Side-chain swaps in a nanobody against a Leyella lascolaii transposase

Target transposase sequence: MQDMFHDQYRVSSTRVDWTDYECGIYFITICTAGKEHCFGEVEDDIEPRMVLSELGKHLEECWYDMPLHFTFVEPGPFVVMPNHMHGVVIMNDDNTATHDFTTQQSNVFGPQSRNLASVVRGLKVGVTKYARRHGIPFAWQPRYFEHIVRNQKDLNRITLYIERNVTVWAMKGEEYEESWMENVVLR

Starting nanobody (VHH) sequence: QVQLQESGGGLVQPGGSLRLSCAASGRTYIYQTAGWFRQAPGKGREFVASINLFSGRTDYTDSVKGRFTISRDNAKNTMYLQMNNLKPEDTATYYCARSRSVTLSSSEEDYQHWGQGTQVTVSS

The site spanned helices and strands of the target, and residues here are numbered sequentially along each chain, not by an antibody scheme. From the binder's CDR1, Tyr29 and Tyr31 covered the target's Glu74 to Pro77 stretch. From CDR2, Asn52 and Arg57 held target Glu163, while Phe54 lay against target Leu155 and Thr159. From CDR3, Arg100 met target Glu60 and Tyr64, Val102 met target Ile162 and Glu163, and Asp110 paired with target Arg49.

All structures and outcomes described here were computed, and none was tested by experiment. Each candidate was built from, and compared with, the best design so far, called the template.

Candidate 1 swapped binder Val102 to Ile and was predicted to boost binding greatly. The longer side chain kept its contacts with target Ile162 and Glu163 and also reached Pro77, probably filling the space between helix and strand better. Elsewhere, binder Arg100 gained a salt bridge to target Glu60, though packing on target Glu74 and Leu155 was lost. This became the template.

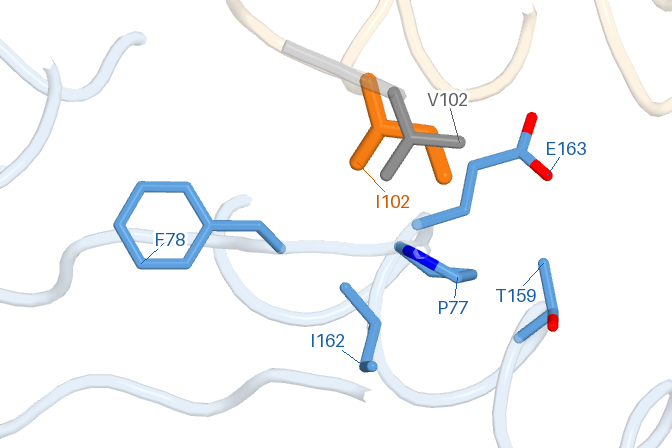
Val102 to Ile beside target Pro77, Ile162 and Glu163, with the old side chain gray, the new one orange and target residues blue. Here and below, any dashes link polar atoms that lie close in one sampled model; the text counts only contacts that most of the models share.

Candidate 2 changed binder Asn52 to Asp, and the predicted effect was strongly negative. Asn52 had hydrogen-bonded to target Glu163, and the variant could not be placed reliably. Replacing a neutral hydrogen-bond donor with an acid likely set two negative charges against each other.

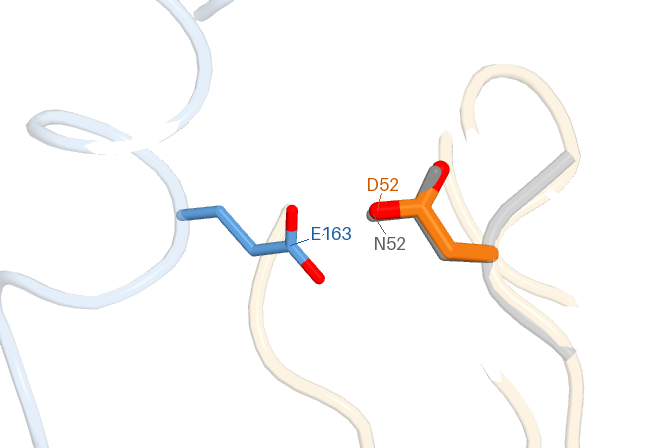
Asn52 to Asp beside target Glu163.

In candidate 3, binder Tyr31 to Leu, Phe54 to Leu and Thr103 to Gly sharply diminished predicted binding. The two rings had rested on target Gly76, Pro77 and Thr159, while Thr103 only grazed the surface. No dependable pose emerged. Lost aromatic surface or a looser CDR3 could have been responsible.

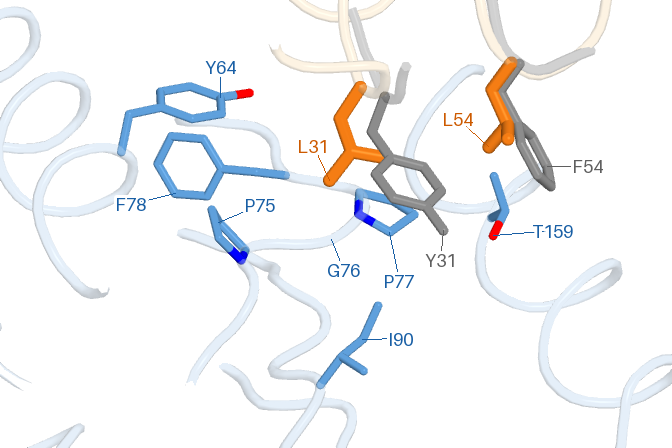
Tyr31 to Leu and Phe54 to Leu near target Gly76, Pro77 and Thr159.

Candidate 4, binder Asp110 to Arg, left predicted binding about the same. The reversed charge traded a salt bridge with target Arg49 for one with target Glu60, and the pose shifted, rearranging the CDR1 contacts. Gains and losses apparently cancelled, and the template stayed.

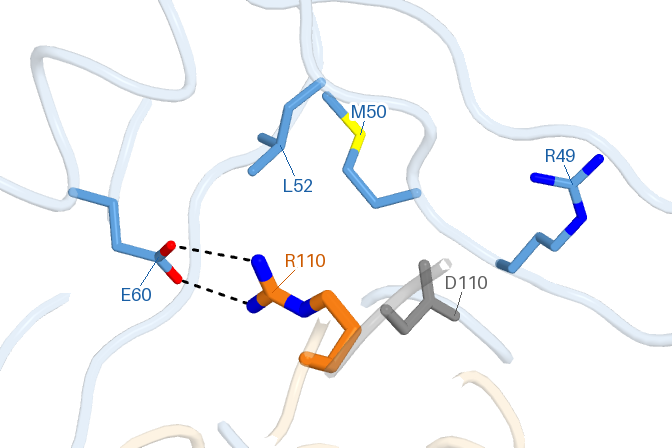
Asp110 to Arg with target Arg49 and Glu60.

Swapping binder Asp110 to Tyr in candidate 5 had a large negative predicted effect. The ring lay against target Arg49 but could not replace the salt bridge. As the pose shifted, binder Ile102 came off target Ile162 and binder Ser107 stopped packing against target Arg49. In this template, position 110 seemed to benefit from an ion pair with either partner.

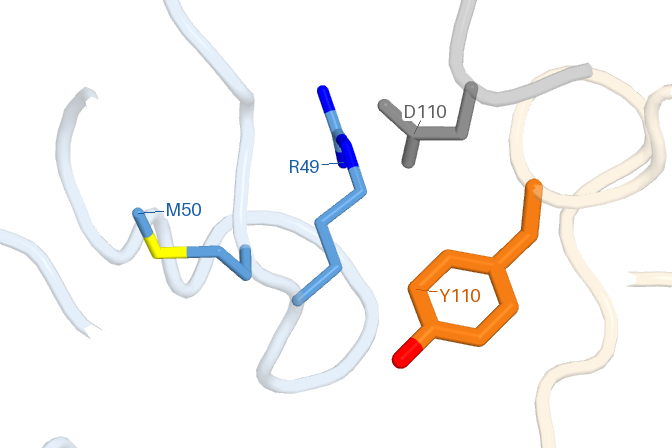
Asp110 to Tyr beside target Arg49 and Met50.

Candidate 6 combined binder Tyr31 to Phe, Arg100 to Ile and Ser107 to Arg, for a large predicted boost in binding. Phe31 stayed on target Gly76 and Pro77 and reached Ile90. Ile100 gave up the salt bridge to target Glu60 and a backbone hydrogen bond to Tyr64, but packed against both and against target Phe78. Arg107 lay against target Arg49 despite their like charges.

The pose shifted, bringing binder Arg27 onto target Tyr64 and breaking the bonds from binder Ser106 to target Glu47. Better nonpolar packing plausibly outweighed the lost polar contacts, though no swap was tested alone. All three entered the template.

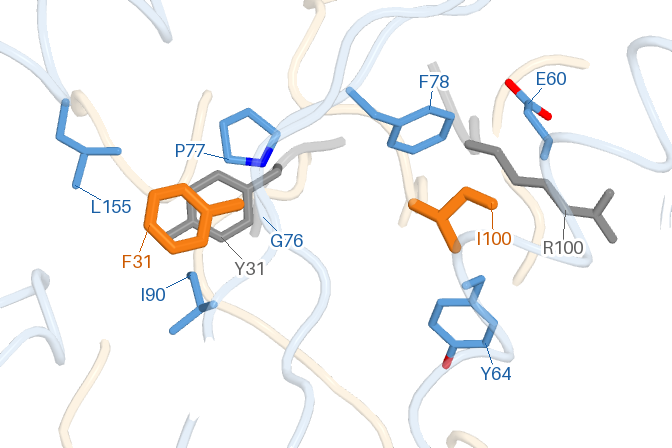
Tyr31 to Phe and Arg100 to Ile among target Tyr64, Pro77, Phe78 and Ile90.

Candidate 7 took binder Arg57 to Thr, Ile102 to Val and Arg107 to Ser, and was predicted to diminish binding greatly. Thr57 lost the salt bridge to target Glu163, while Val102 touched the same residues with less bulk. Restored polar contacts with target Arg49 and Glu47 did not compensate, suggesting that the region around target Glu163 mattered more.

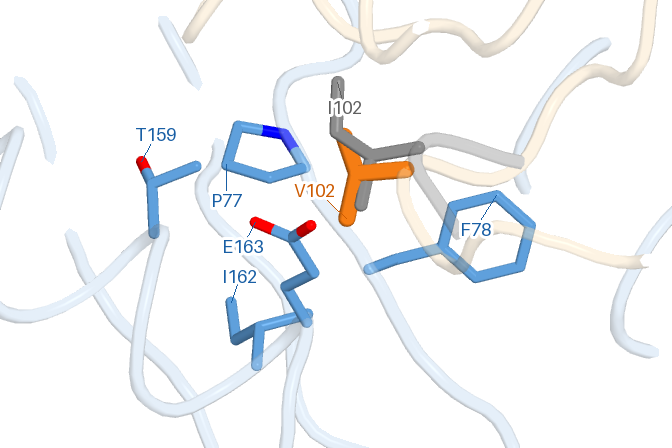
Ile102 to Val near target Pro77 and Glu163.

For candidate 8, binder Ile100 to Asn, the predicted effect was strongly negative. Asn100 made a backbone hydrogen bond to target Tyr64 but no longer packed against Glu60 or Phe78, and in the shifted pose binder Arg27 lost its hold on target Tyr64. This aromatic patch appeared to prefer a nonpolar partner.

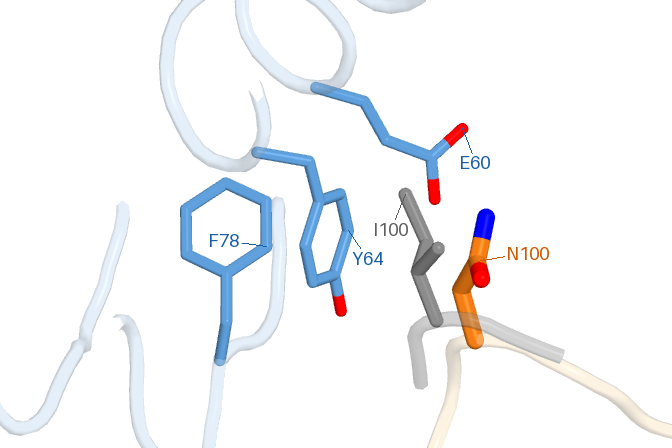
Ile100 to Asn with target Glu60, Tyr64 and Phe78.

Candidate 9 carried binder Thr33 to Ser, Leu53 to Asn and Asp110 to Arg, and the predicted effect was positive. None of these positions had a steady target contact in the template. Ser33 still had none, but Asn53 made a backbone hydrogen bond to target Thr14, and Arg110 formed a salt bridge with target Glu60. Unlike in candidate 4, the arginine had no existing bridge to sacrifice, which may have helped. The three swaps were carried forward together.

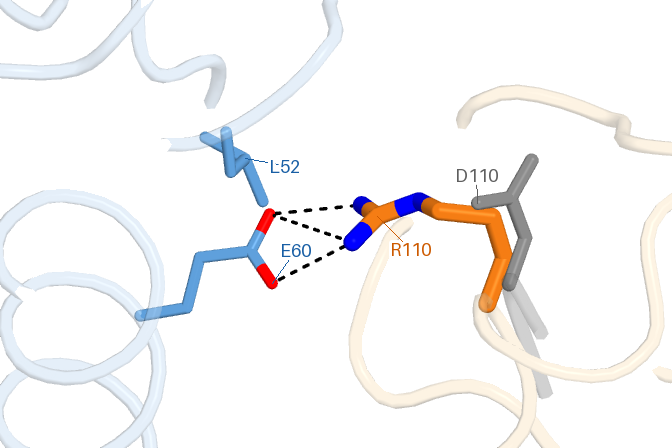
Asp110 to Arg near target Leu52 and Glu60.

Binder Tyr29 to Arg, Asn52 to Met and Ile102 to Thr, in candidate 10, greatly diminished predicted binding. The nanobody took a different pose. Arg29 touched target Pro67 and Pro75 but lost Tyr64 and Glu74, Met52 met target Glu163 without a hydrogen bond, and Thr102 only skimmed the area where isoleucine had packed. Any of these losses could have contributed.

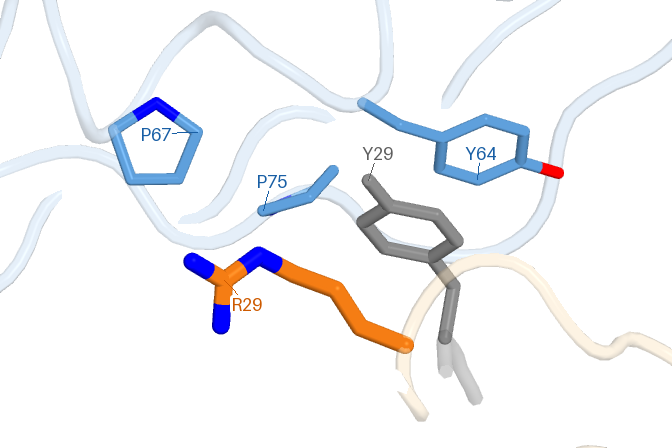
Tyr29 to Arg with target Tyr64, Pro67 and Pro75.

Candidate 11 changed binder Asn52 to Val, Arg57 to Val and Ile102 to Leu, with a strongly negative predicted effect. Its placement on the target was uncertain. Valines could supply neither the hydrogen bond nor the salt bridge to target Glu163, a likely cause, although leucine's different branching may also have mattered.

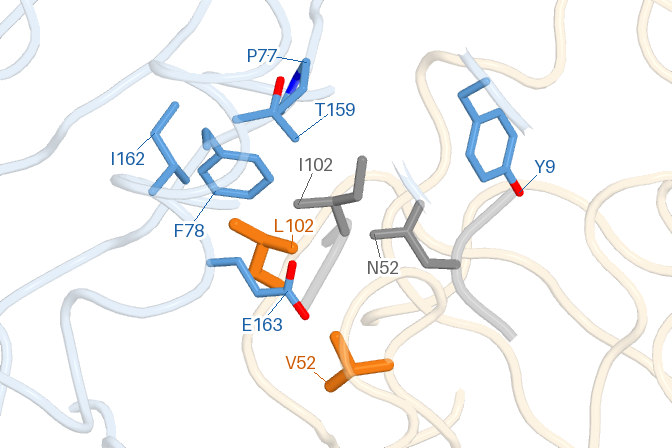
Ile102 to Leu and Asn52 to Val near target Pro77, Ile162 and Glu163.

Candidate 12, with binder Arg27 to His, Ser55 to Gly and Gln112 to Pro, was expected to diminish binding severely. Arg27 had hydrogen-bonded to target Tyr64, packed against it and Leu68, and paired with Asp65, whereas the other two hardly touched the target. No reliable pose was found. A shorter, mostly neutral histidine would probably lose the salt bridge, and glycine and proline may have disturbed their loops.

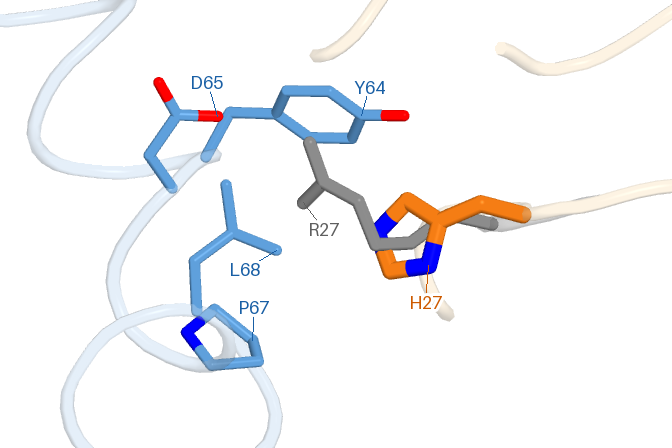
Arg27 to His beside target Tyr64, Asp65 and Leu68.

Candidate 13 swapped binder Ile30 to Thr, Phe31 to Val and Phe54 to Ile. The predicted effect was strongly negative, with no trustworthy pose. Ile30 had been peripheral, but Phe31 had covered target Gly76, Pro77, Ile90 and Leu155, and Phe54 had lain against target Thr14, Leu155, Asn156 and Thr159. Smaller branched side chains probably could not span these surfaces.

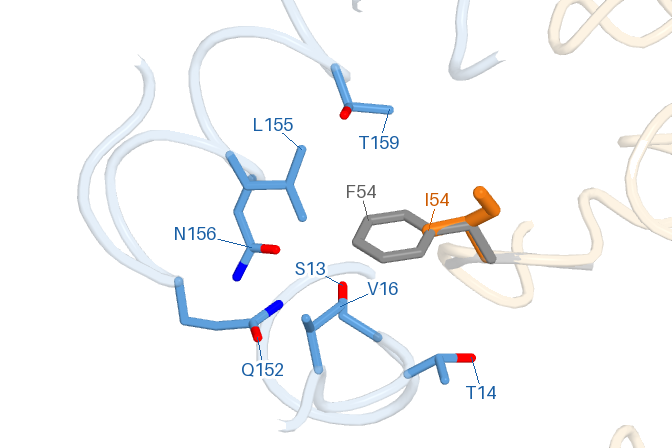
Phe54 to Ile among target Thr14, Leu155, Asn156 and Thr159.

Binder Ser101 to Glu, candidate 14, was predicted to diminish binding. Serine had only brushed target Phe78. Glutamate packed against that ring but brought a negative charge close to target Glu60, and the repulsion presumably outweighed the added contact.

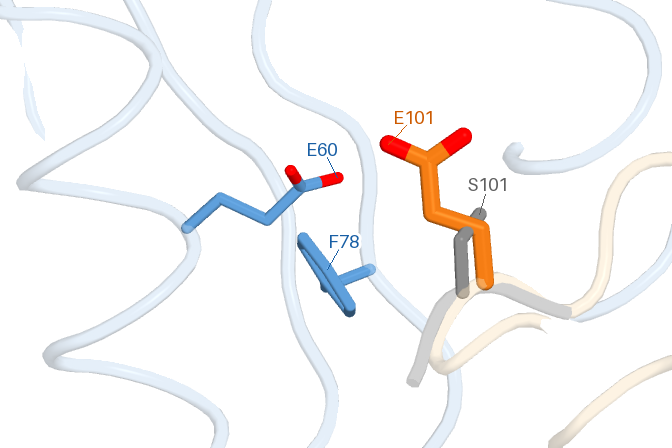
Ser101 to Glu with target Glu60 and Phe78.

Candidate 15 changed binder Tyr29 to Trp, and predicted binding fell steeply. Tryptophan kept target Tyr64 but lost Glu74 and Pro75, while nearby binder Arg27 lost contacts with target Tyr64, Asp65 and Leu68. The larger ring seemed to fit poorly and unsettle its neighbor.

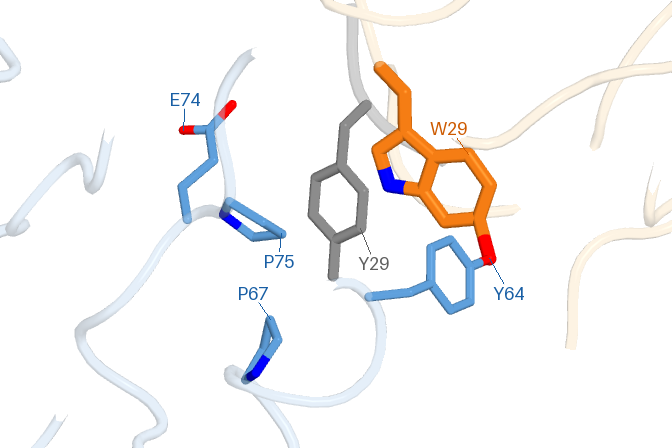
Tyr29 to Trp near target Tyr64, Glu74 and Pro75.

In candidate 16, binder Asn52 to Ile, Phe54 to Pro and Ile102 to Val had a large negative predicted effect. The pose was unresolved, so the reasons are inferred. Ile52 could not hydrogen-bond to target Glu163 as asparagine had, Pro54 removed the aromatic ring and may have disrupted backbone bonds to target Thr14, and Val102 undid an earlier favorable swap.

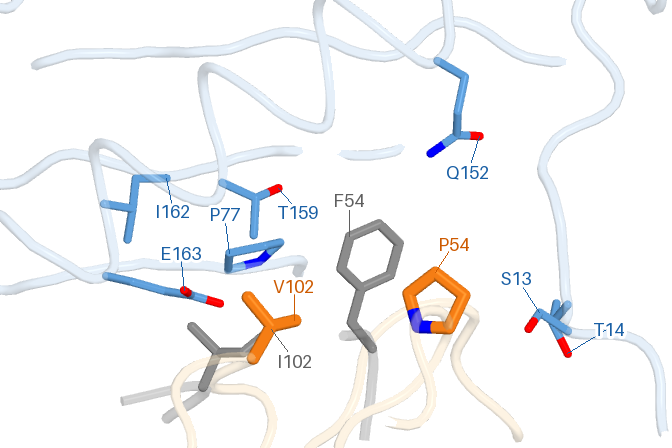
Phe54 to Pro and Ile102 to Val with target Thr14, Pro77, Thr159 and Glu163.

Candidate 17 combined binder Phe31 to Val, Arg57 to Leu and Arg107 to Trp, and was predicted to diminish binding greatly. It had no convincing placement. The swaps removed the ring over target Gly76 and Pro77 and the charge paired with target Glu163, and added bulk beside target Arg49, but their separate effects remained unknown.

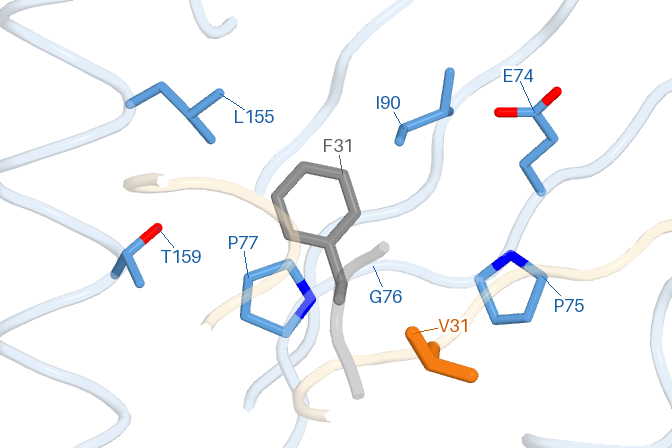
Phe31 to Val near target Gly76, Pro77, Ile90 and Leu155.

The best design overall was candidate 9, predicted to bind far better than the starting nanobody and modelled with a confident interface. It carried Tyr31 to Phe, Thr33 to Ser, Leu53 to Asn, Arg100 to Ile, Val102 to Ile, Ser107 to Arg and Asp110 to Arg.

Final nanobody sequence: QVQLQESGGGLVQPGGSLRLSCAASGRTYIFQSAGWFRQAPGKGREFVASINNFSGRTDYTDSVKGRFTISRDNAKNTMYLQMNNLKPEDTATYYCARSISITLSSREERYQHWGQGTQVTVSS

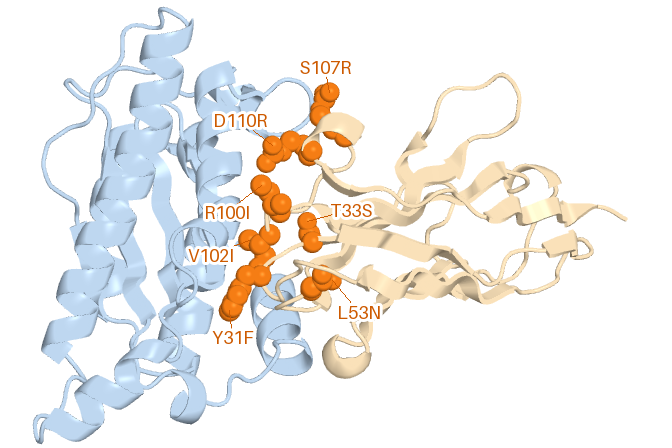
The whole final complex, with the target pale blue, the binder pale orange and side chains that differ from the start as orange spheres.

Against this target, the predictions favored a closely fitted nonpolar center. On the binder, that meant Phe31 over target Gly76, Pro77 and Ile90, Phe54 between target Thr14 and the helix bearing Thr159, Ile100 on target Tyr64 and Phe78, Ile102 reaching target Pro77, and Tyr29 spanning target Tyr64 and Pro75. Single swaps supported the choices at 29, 100 and 102, while evidence for the phenylalanines came only from combinations.

Around that center, they favored partners for the target's acids: binder Asn52 and Arg57 for Glu163, binder Arg27 for Asp65 and, less certainly, binder Arg110 for Glu60. They disfavored acids at binder positions 52 and 101, asparagine at 100, tryptophan at 29, tyrosine at 110, and combinations that shrank the rings at 31 and 54 or took a polar partner away from target Glu163.